# A minibinder against a DUF5348 protein

The binder covers a patch of strands and loops on a DUF5348 domain-containing protein from Bacillota, where aromatic side chains lie near acidic ones. All structures and binding effects described here come from computation, with no measurement behind them.

Target: MKGGALFYNPENDRMGIYFDDGTTESGLHCGDPMEVKVDGKWVSTRLEMSEQWYLVGIKDVDSIDGLKVRL

Starting binder, 92 residues: MKERLLELIQEGRSLEAARLLLEMAERGELSPLEVYIFSLMIASEAEFRSFVRRFARERGMSPKEARRVIREMPPEESARLFLEFIEELEAQ

Backbone model:
């Protein structure tokens, strides 16, 4: 599994991942699955778009920027 | 330099990482978006949210607008503000 941090990419209006090895995914799509780190544990989720990009089941955040993810 | 920055981030050496981030930004090595991304990686999610909320309050804007502004401002300016934030956290 390849881990990194989510970020909003204004160049294409999509979420991206900056990976721990220095490589990047510049534009994710609706429905893309991933694991997100919540309270020290990896939880399965998927990326979706409504009024803004969000991860299914992830609440009480004003942005998903910086969340730790792995594919 | 990005390799060293990533090493410091992985080791949890946040203050050293923030200082290197500013040095790289001052040398013209980073875009505004890259400074934003590395700041996200240096700080915990909660710390970065606090940084954004402080930036937003000081300038009379929403946190969403603050994130946009931070992503677009000159990289050395955002890196400096971020370093100052980390210094204040570490001093507590």
């Amino acid at each position: 599994m390849k881990g990194g941090a989510l970020f909003y990419n204004p160049e294409n209006d999509r979420m991206g991942i900056y990976f721990d090895d220095g490589t990047t995914e510049s534009g994710l799509h609706c429905g893309d699955p991933m694991e997100v780190k919540v309270d020290g544990k990896w939880v399965s989720t998927r990326l979706e778009m409504s009024e803004q990009w969000y991860l299914v089941g992830i609440k009480d955040v004003d942005s998903i920027d910086g969340l730790k993810v792995r594919l | 330099m990005k390799e060293r920055l990533l090493e410091l981030i992985q080791e949890g050496r946040s203050l050293e990482a923030a200082r290197l981030l500013l040095e790289m930004a001052e040398r013209g090595e980073l875009s505004p978006l890259e400074v934003y991304i590395f700041s996200l990686m240096i700080a915990s999610e909660a710390e970065f949210r606090s940084f954004v909320r402080r930036f937003a309050r000081e300038r009379g804007m929403s946190p969403k607008e603050a994130r946009r502004v931070i992503r677009e401002m000159p990289p050395e300016e955002s890196a400096r503000l971020f370093l100052e934030f980390i210094e204040e956290l570490e001093a507590q």

## R to Y at position 49

Does tyrosine suit this site in helix 4?

The model finds the variant much less likely to bind. R49 lies against target D62, whereas the variant has no reliable placement. A neutral ring is probably a poor substitute for a positive charge beside this acid.

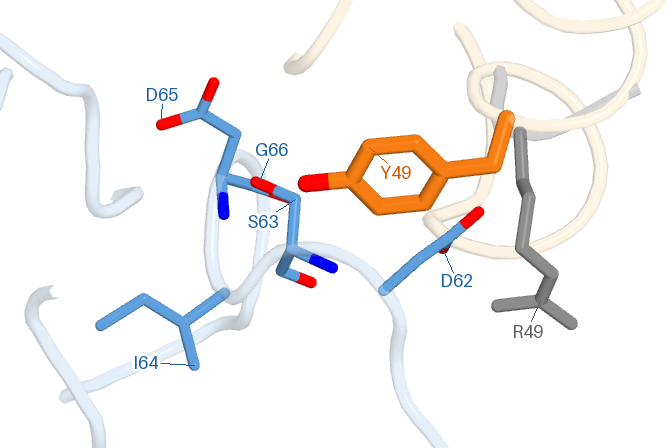
R to Y at position 49, overlaid on the earlier pose near target D62, with the old side chain gray, the new orange and target residues blue. In every panel, a dashed line is a polar contact in that particular model; only those that persist from model to model count as bonds in the text.

## L to V at position 6

What does shortening this helix 1 residue do?

Predicted binding becomes far less likely. L6 touches target Y18, and with valine the docking is uncertain. The shorter branch may fail to reach the ring or to support the helix.

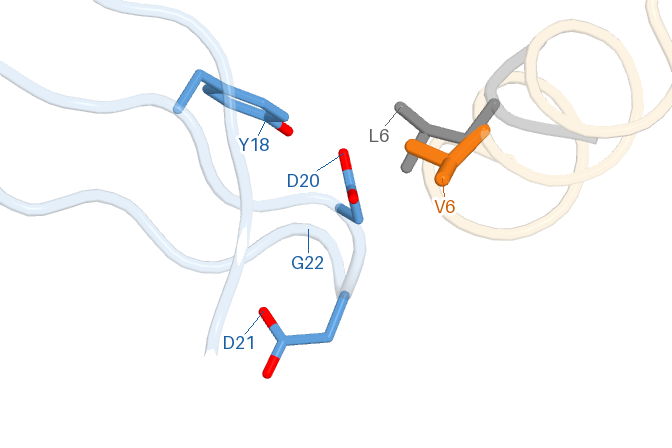
L to V at position 6, near target Y18 and D20.

## F to M at position 38

How does methionine fare here in helix 3?

The variant is more likely to bind, by the model, and becomes the best design so far. Both residues contact target Y18, so contacts alone do not explain the gain. Flexible methionine may fit that ring more comfortably.

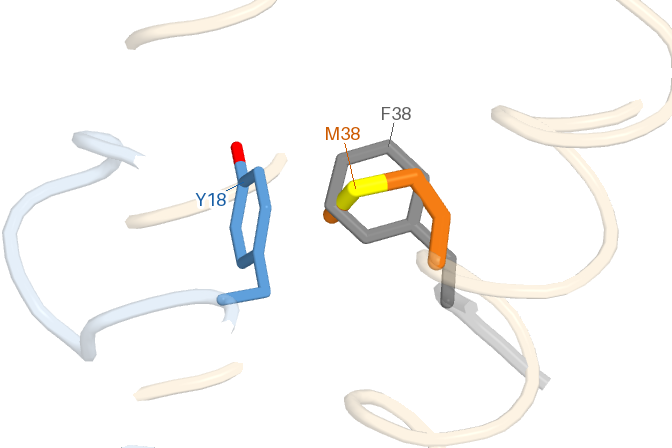
F to M at position 38, beside target Y18.

## Y to F at position 36

With M38 carried forward, what if this helix 3 tyrosine loses its hydroxyl?

The computed chance of binding falls sharply. Y36 rests against target D65 and hydrogen-bonds to it, while the variant finds no dependable pose. Phenylalanine keeps only the ring, suggesting that the hydrogen bond matters.

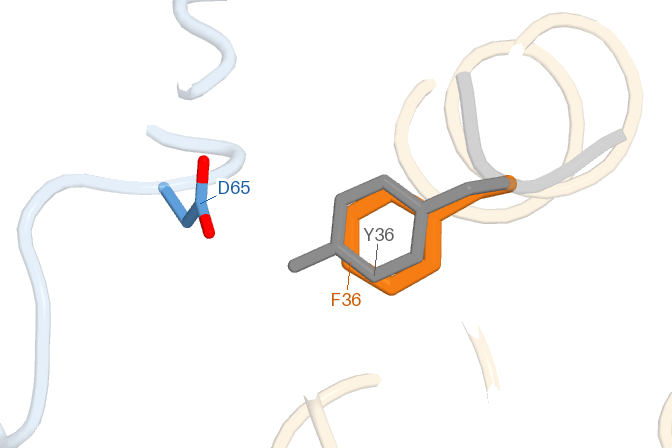
Y to F at position 36, beside target D65.

## R to K at position 67

Are these basic residues interchangeable in helix 5?

Lysine makes binding much less likely in the model. R67 forms salt bridges with target D62 and D65 and touches S63, but the variant cannot be placed with confidence. Arginine's reach and broad, hydrogen-bonding tip probably matter beyond its charge.

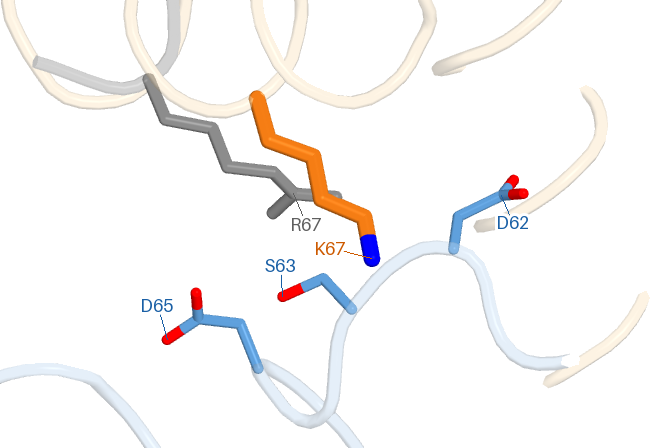
R to K at position 67, near target D62, S63 and D65.

## I to V at position 37

What follows from removing one carbon here in helix 3?

By the model, binding is far less likely. Valine still meets target F7 and Y18, as isoleucine does. The unchanged partners leave the loss unexplained, though valine may fill the space less snugly.

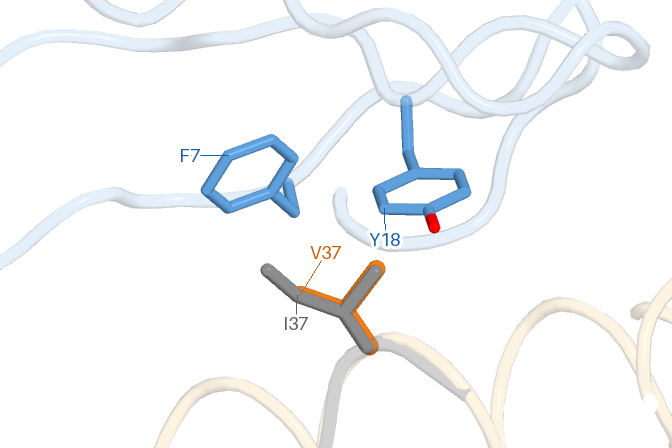
I to V at position 37, beside target F7 and Y18.

## E to R at position 7

Does reversing this helix 1 charge matter?

The modelled likelihood of binding is about the same, and E7 stays. Neither residue keeps contact with the target, which probably explains the tolerance.

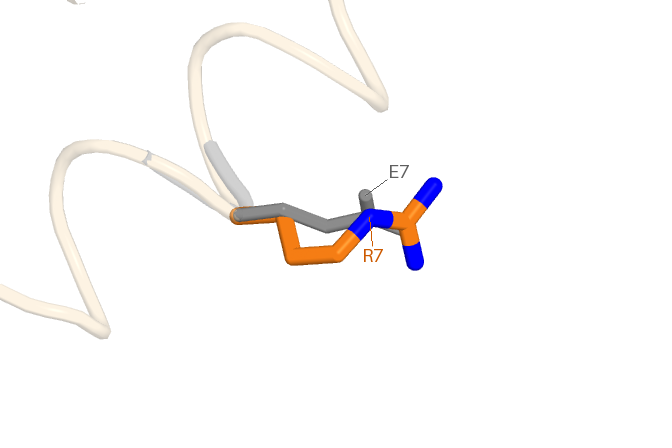
E to R at position 7, with no target residue close enough to draw.

## R to N at position 53

How does a short amide fare here in helix 4?

The variant is predicted to be about as likely to bind, so R53 is kept. Its salt bridge to target D62 appears dispensable, since asparagine makes no lasting contact. Binder R49 and R67 also pair with that acid and may suffice.

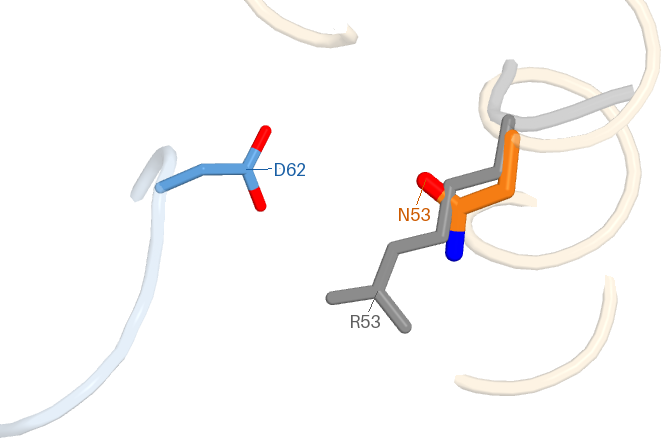
R to N at position 53, near target D62.

## R to E at position 67

What does an acid do at this helix 5 site?

It leaves the binder much less likely to bind, by the model. No trustworthy pose emerges to replace arginine's bridges to target D62 and D65. Glutamate would be expected to repel both.

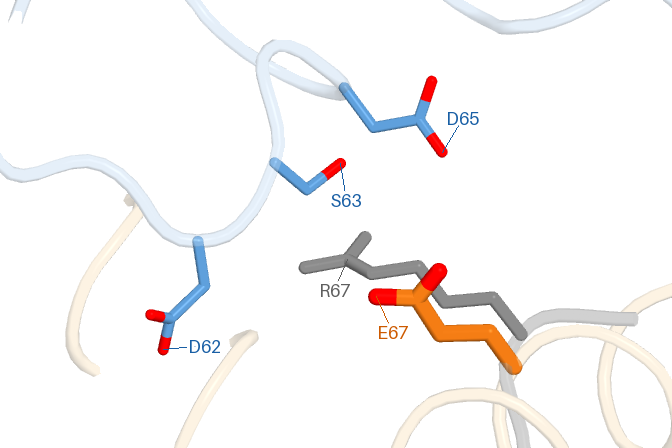
R to E at position 67, near target D62, S63 and D65.

## R to Y at position 49, with M38

How does this mutation behave alongside M38?

Again the model rates binding far less likely. R49 now forms a salt bridge with target D62, which tyrosine merely touches. Binder Q10 gains a hydrogen bond to the target's D20 backbone, but binder L40, R53 and R71 lose contacts with target D65, D62 and P10, respectively. Losing the charge seems to unsettle the wider interface.

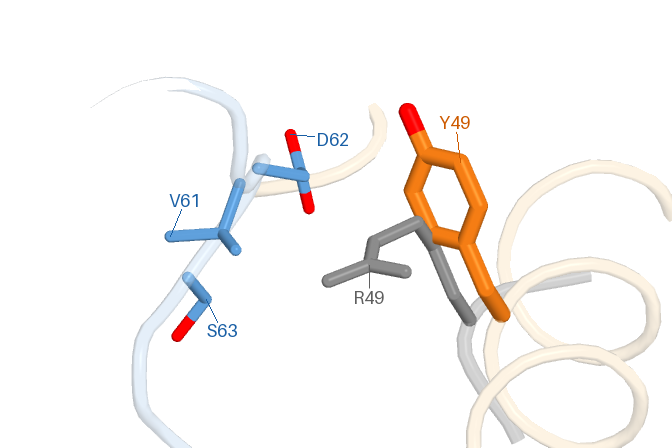
R to Y at position 49, near target V61, D62 and S63.

## M to Y at position 41

What happens with a ring at this helix 3 site?

The predicted chance of binding drops steeply. M41 nestles against target Y18, while the variant has no convincing docked position. A broad, rigid ring may crowd a space that methionine can bend into.

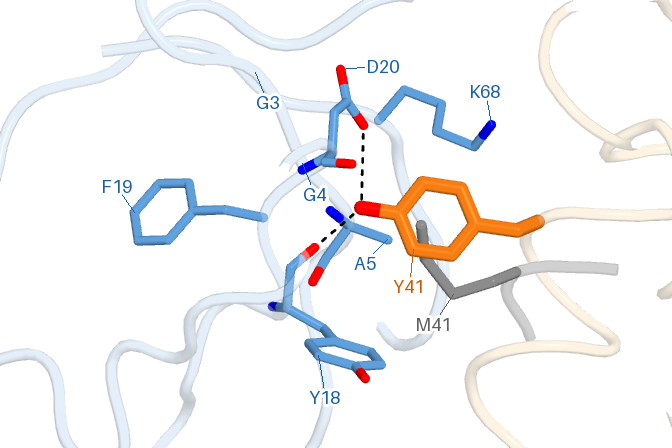
M to Y at position 41, near target A5, Y18 and F19.

## L to K at position 40

How does a positive charge fare here in helix 3?

Binding is much less likely, according to the model. L40 sits against target F7, D65 and G66, and lysine leaves the pose unresolved. Despite the nearby acid, burying a polar group here is probably costly.

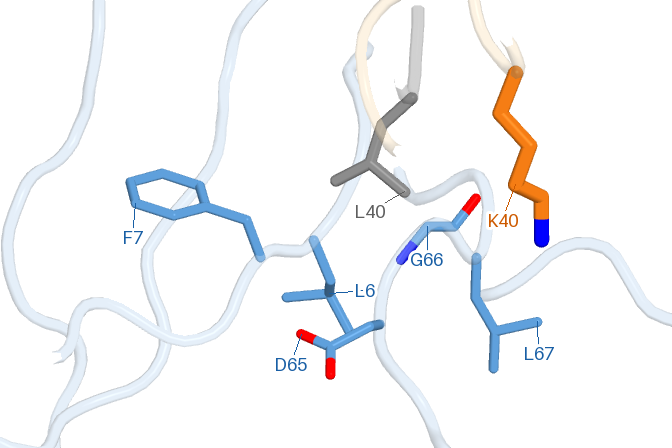
L to K at position 40, near target F7, D65 and G66.

## E to Y at position 45

What comes of trading this helix 4 acid for a ring?

The model finds the variant more likely to bind, making it the best design so far. E45 touches target G66 and L67. Tyrosine keeps both, adds D65 and hydrogen-bonds to the backbone of S63. These gains, and removing a negative charge near an acidic loop, plausibly outweigh the contacts with D65 lost by binder L40 and R67.

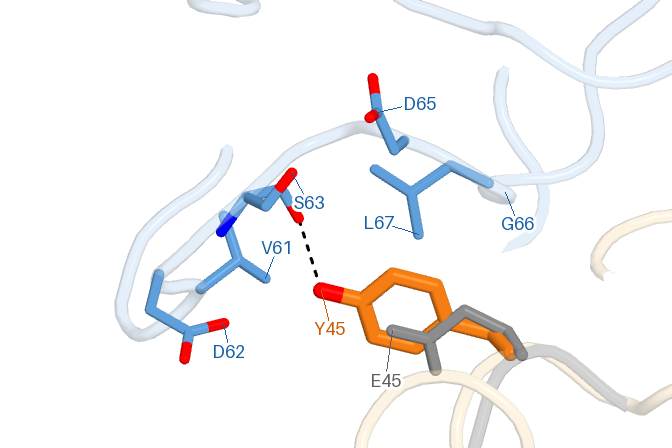
E to Y at position 45, near target S63, D65, G66 and L67.

## Y to Q at position 45

Starting from M38 and Y45, how does glutamine compare?

It makes modelled binding far less likely. Glutamine retains target G66 and L67 but gives up D65 and the hydrogen bond to S63. Since it too is neutral, tyrosine's advantage probably involves its ring and hydroxyl, beyond removing a charge.

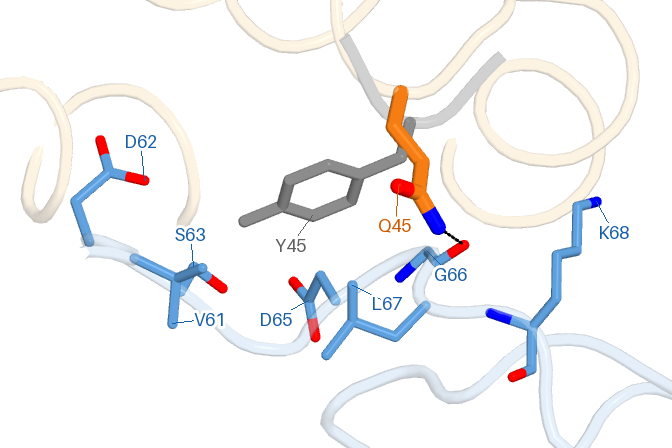
Y to Q at position 45, near target S63, D65, G66 and L67.

## K to L at position 2

What does a nonpolar residue do at the start of helix 1?

The computed chance of binding hardly moves, and K2 remains. Either residue only grazes target Y18, apparently too lightly for its chemistry to matter.

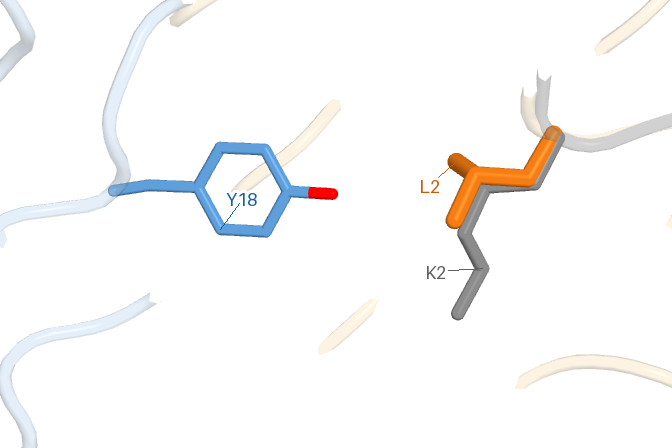
K to L at position 2, near target Y18.

## L to N at position 40

Does a neutral, polar residue suit this helix 3 site?

The variant is much less likely to bind, by the model. Asparagine touches target G66, as leucine does, so contacts give no explanation. Together with lysine, it suggests that the site needs a hydrophobic side chain.

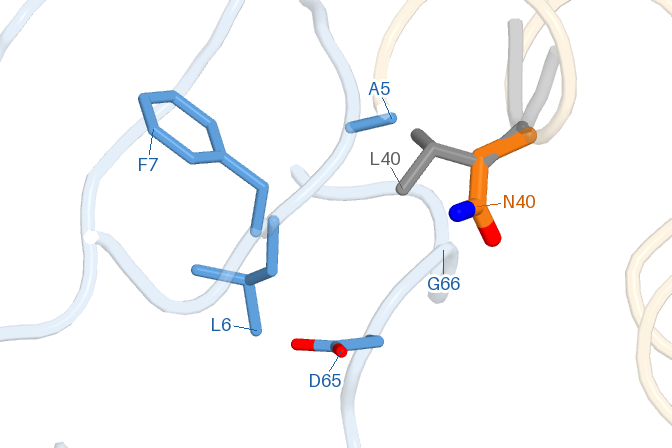
L to N at position 40, near target F7 and G66.

## Y to E at position 36

How does glutamate fare here in helix 3?

Predicted binding becomes far less likely, and the pose is uncertain. Y36 hydrogen-bonds to target D65, which glutamate would tend to repel. Like phenylalanine, it has no hydroxyl to donate that bond.

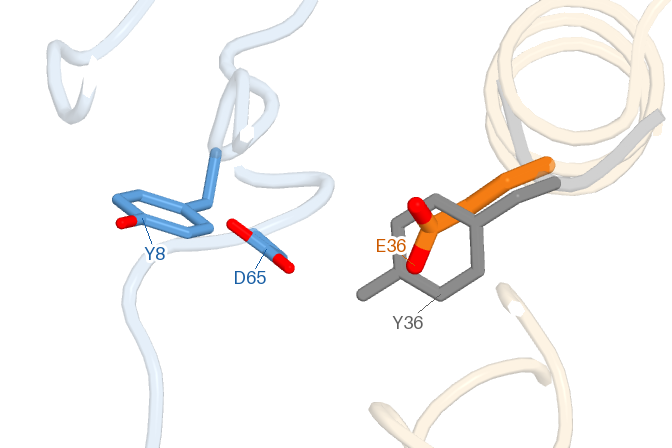
Y to E at position 36, overlaid on the earlier pose near target Y8 and D65.

## R to K at position 53

What does lysine change at this helix 4 site?

The model finds binding about equally likely, and R53 stays. Lysine keeps the charge but not the bridge to target D62, again suggesting that the bridge contributes little.

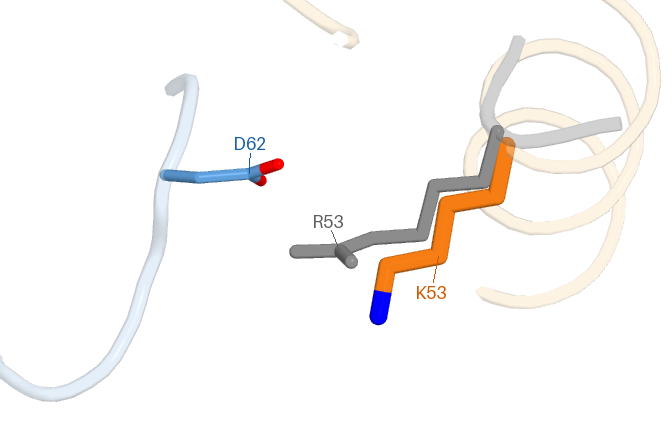
R to K at position 53, near target D62.

## R to I at position 53

And what about a hydrophobic residue here?

Binding is roughly as likely as before, by the model, so the mutation is not kept. The bridge to target D62 disappears, while binder L40 regains target F7 and D65, and binder R67 again pairs with D65. These shifts bring no clear net benefit.

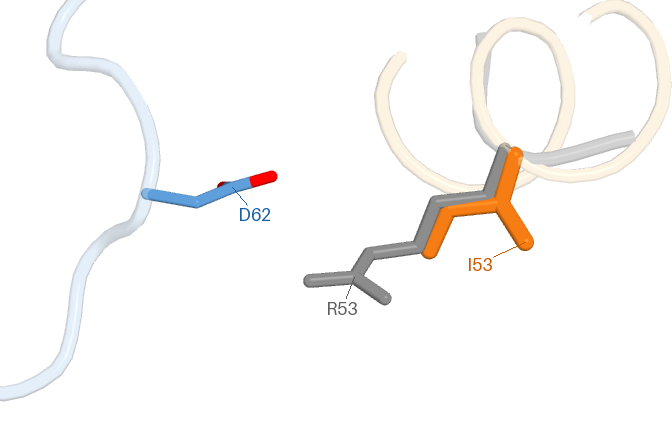
R to I at position 53, near target D62.

## What this target wants

The best design overall carries F to M at position 38 and E to Y at position 45. It has a confidently modelled interface and is predicted to be far more likely to bind than the start.

Final binder: MKERLLELIQEGRSLEAARLLLEMAERGELSPLEVYIMSLMIASYAEFRSFVRRFARERGMSPKEARRVIREMPPEESARLFLEFIEELEAQ

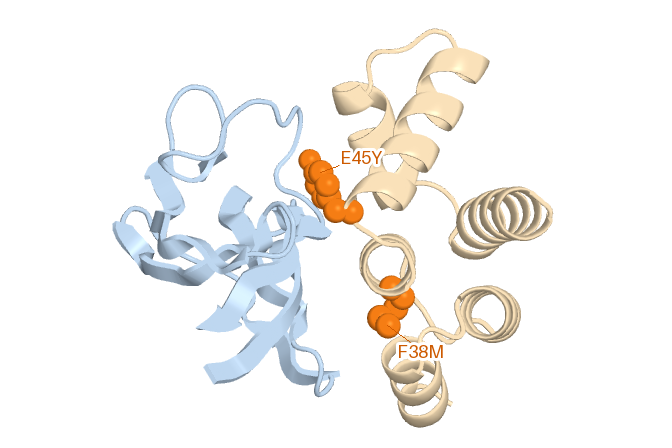
The final complex, with the target pale blue, the binder pale orange and the mutated side chains as orange spheres.

Over target F7, Y18 and G66, the predictions favor well-fitted hydrophobic side chains on the binder: I37, M38, L40 and M41. They disfavor shortening I37, placing tyrosine at 41 or making 40 polar. Binder L6 also resists shortening, although it is not among the final contacts.

Along the target's acidic loop, the predictions favor binder Y36 hydrogen-bonding to D65, Y45 reaching the S63 backbone, and arginines at 49 and 67 beside D62. Avoid removing the hydroxyl at 36, placing acids at 36 or 67, or assuming lysine can replace R67. Binder L33 and R71 also touch the target but go untested, while positions 2, 7 and 53 tolerate the mutations tried.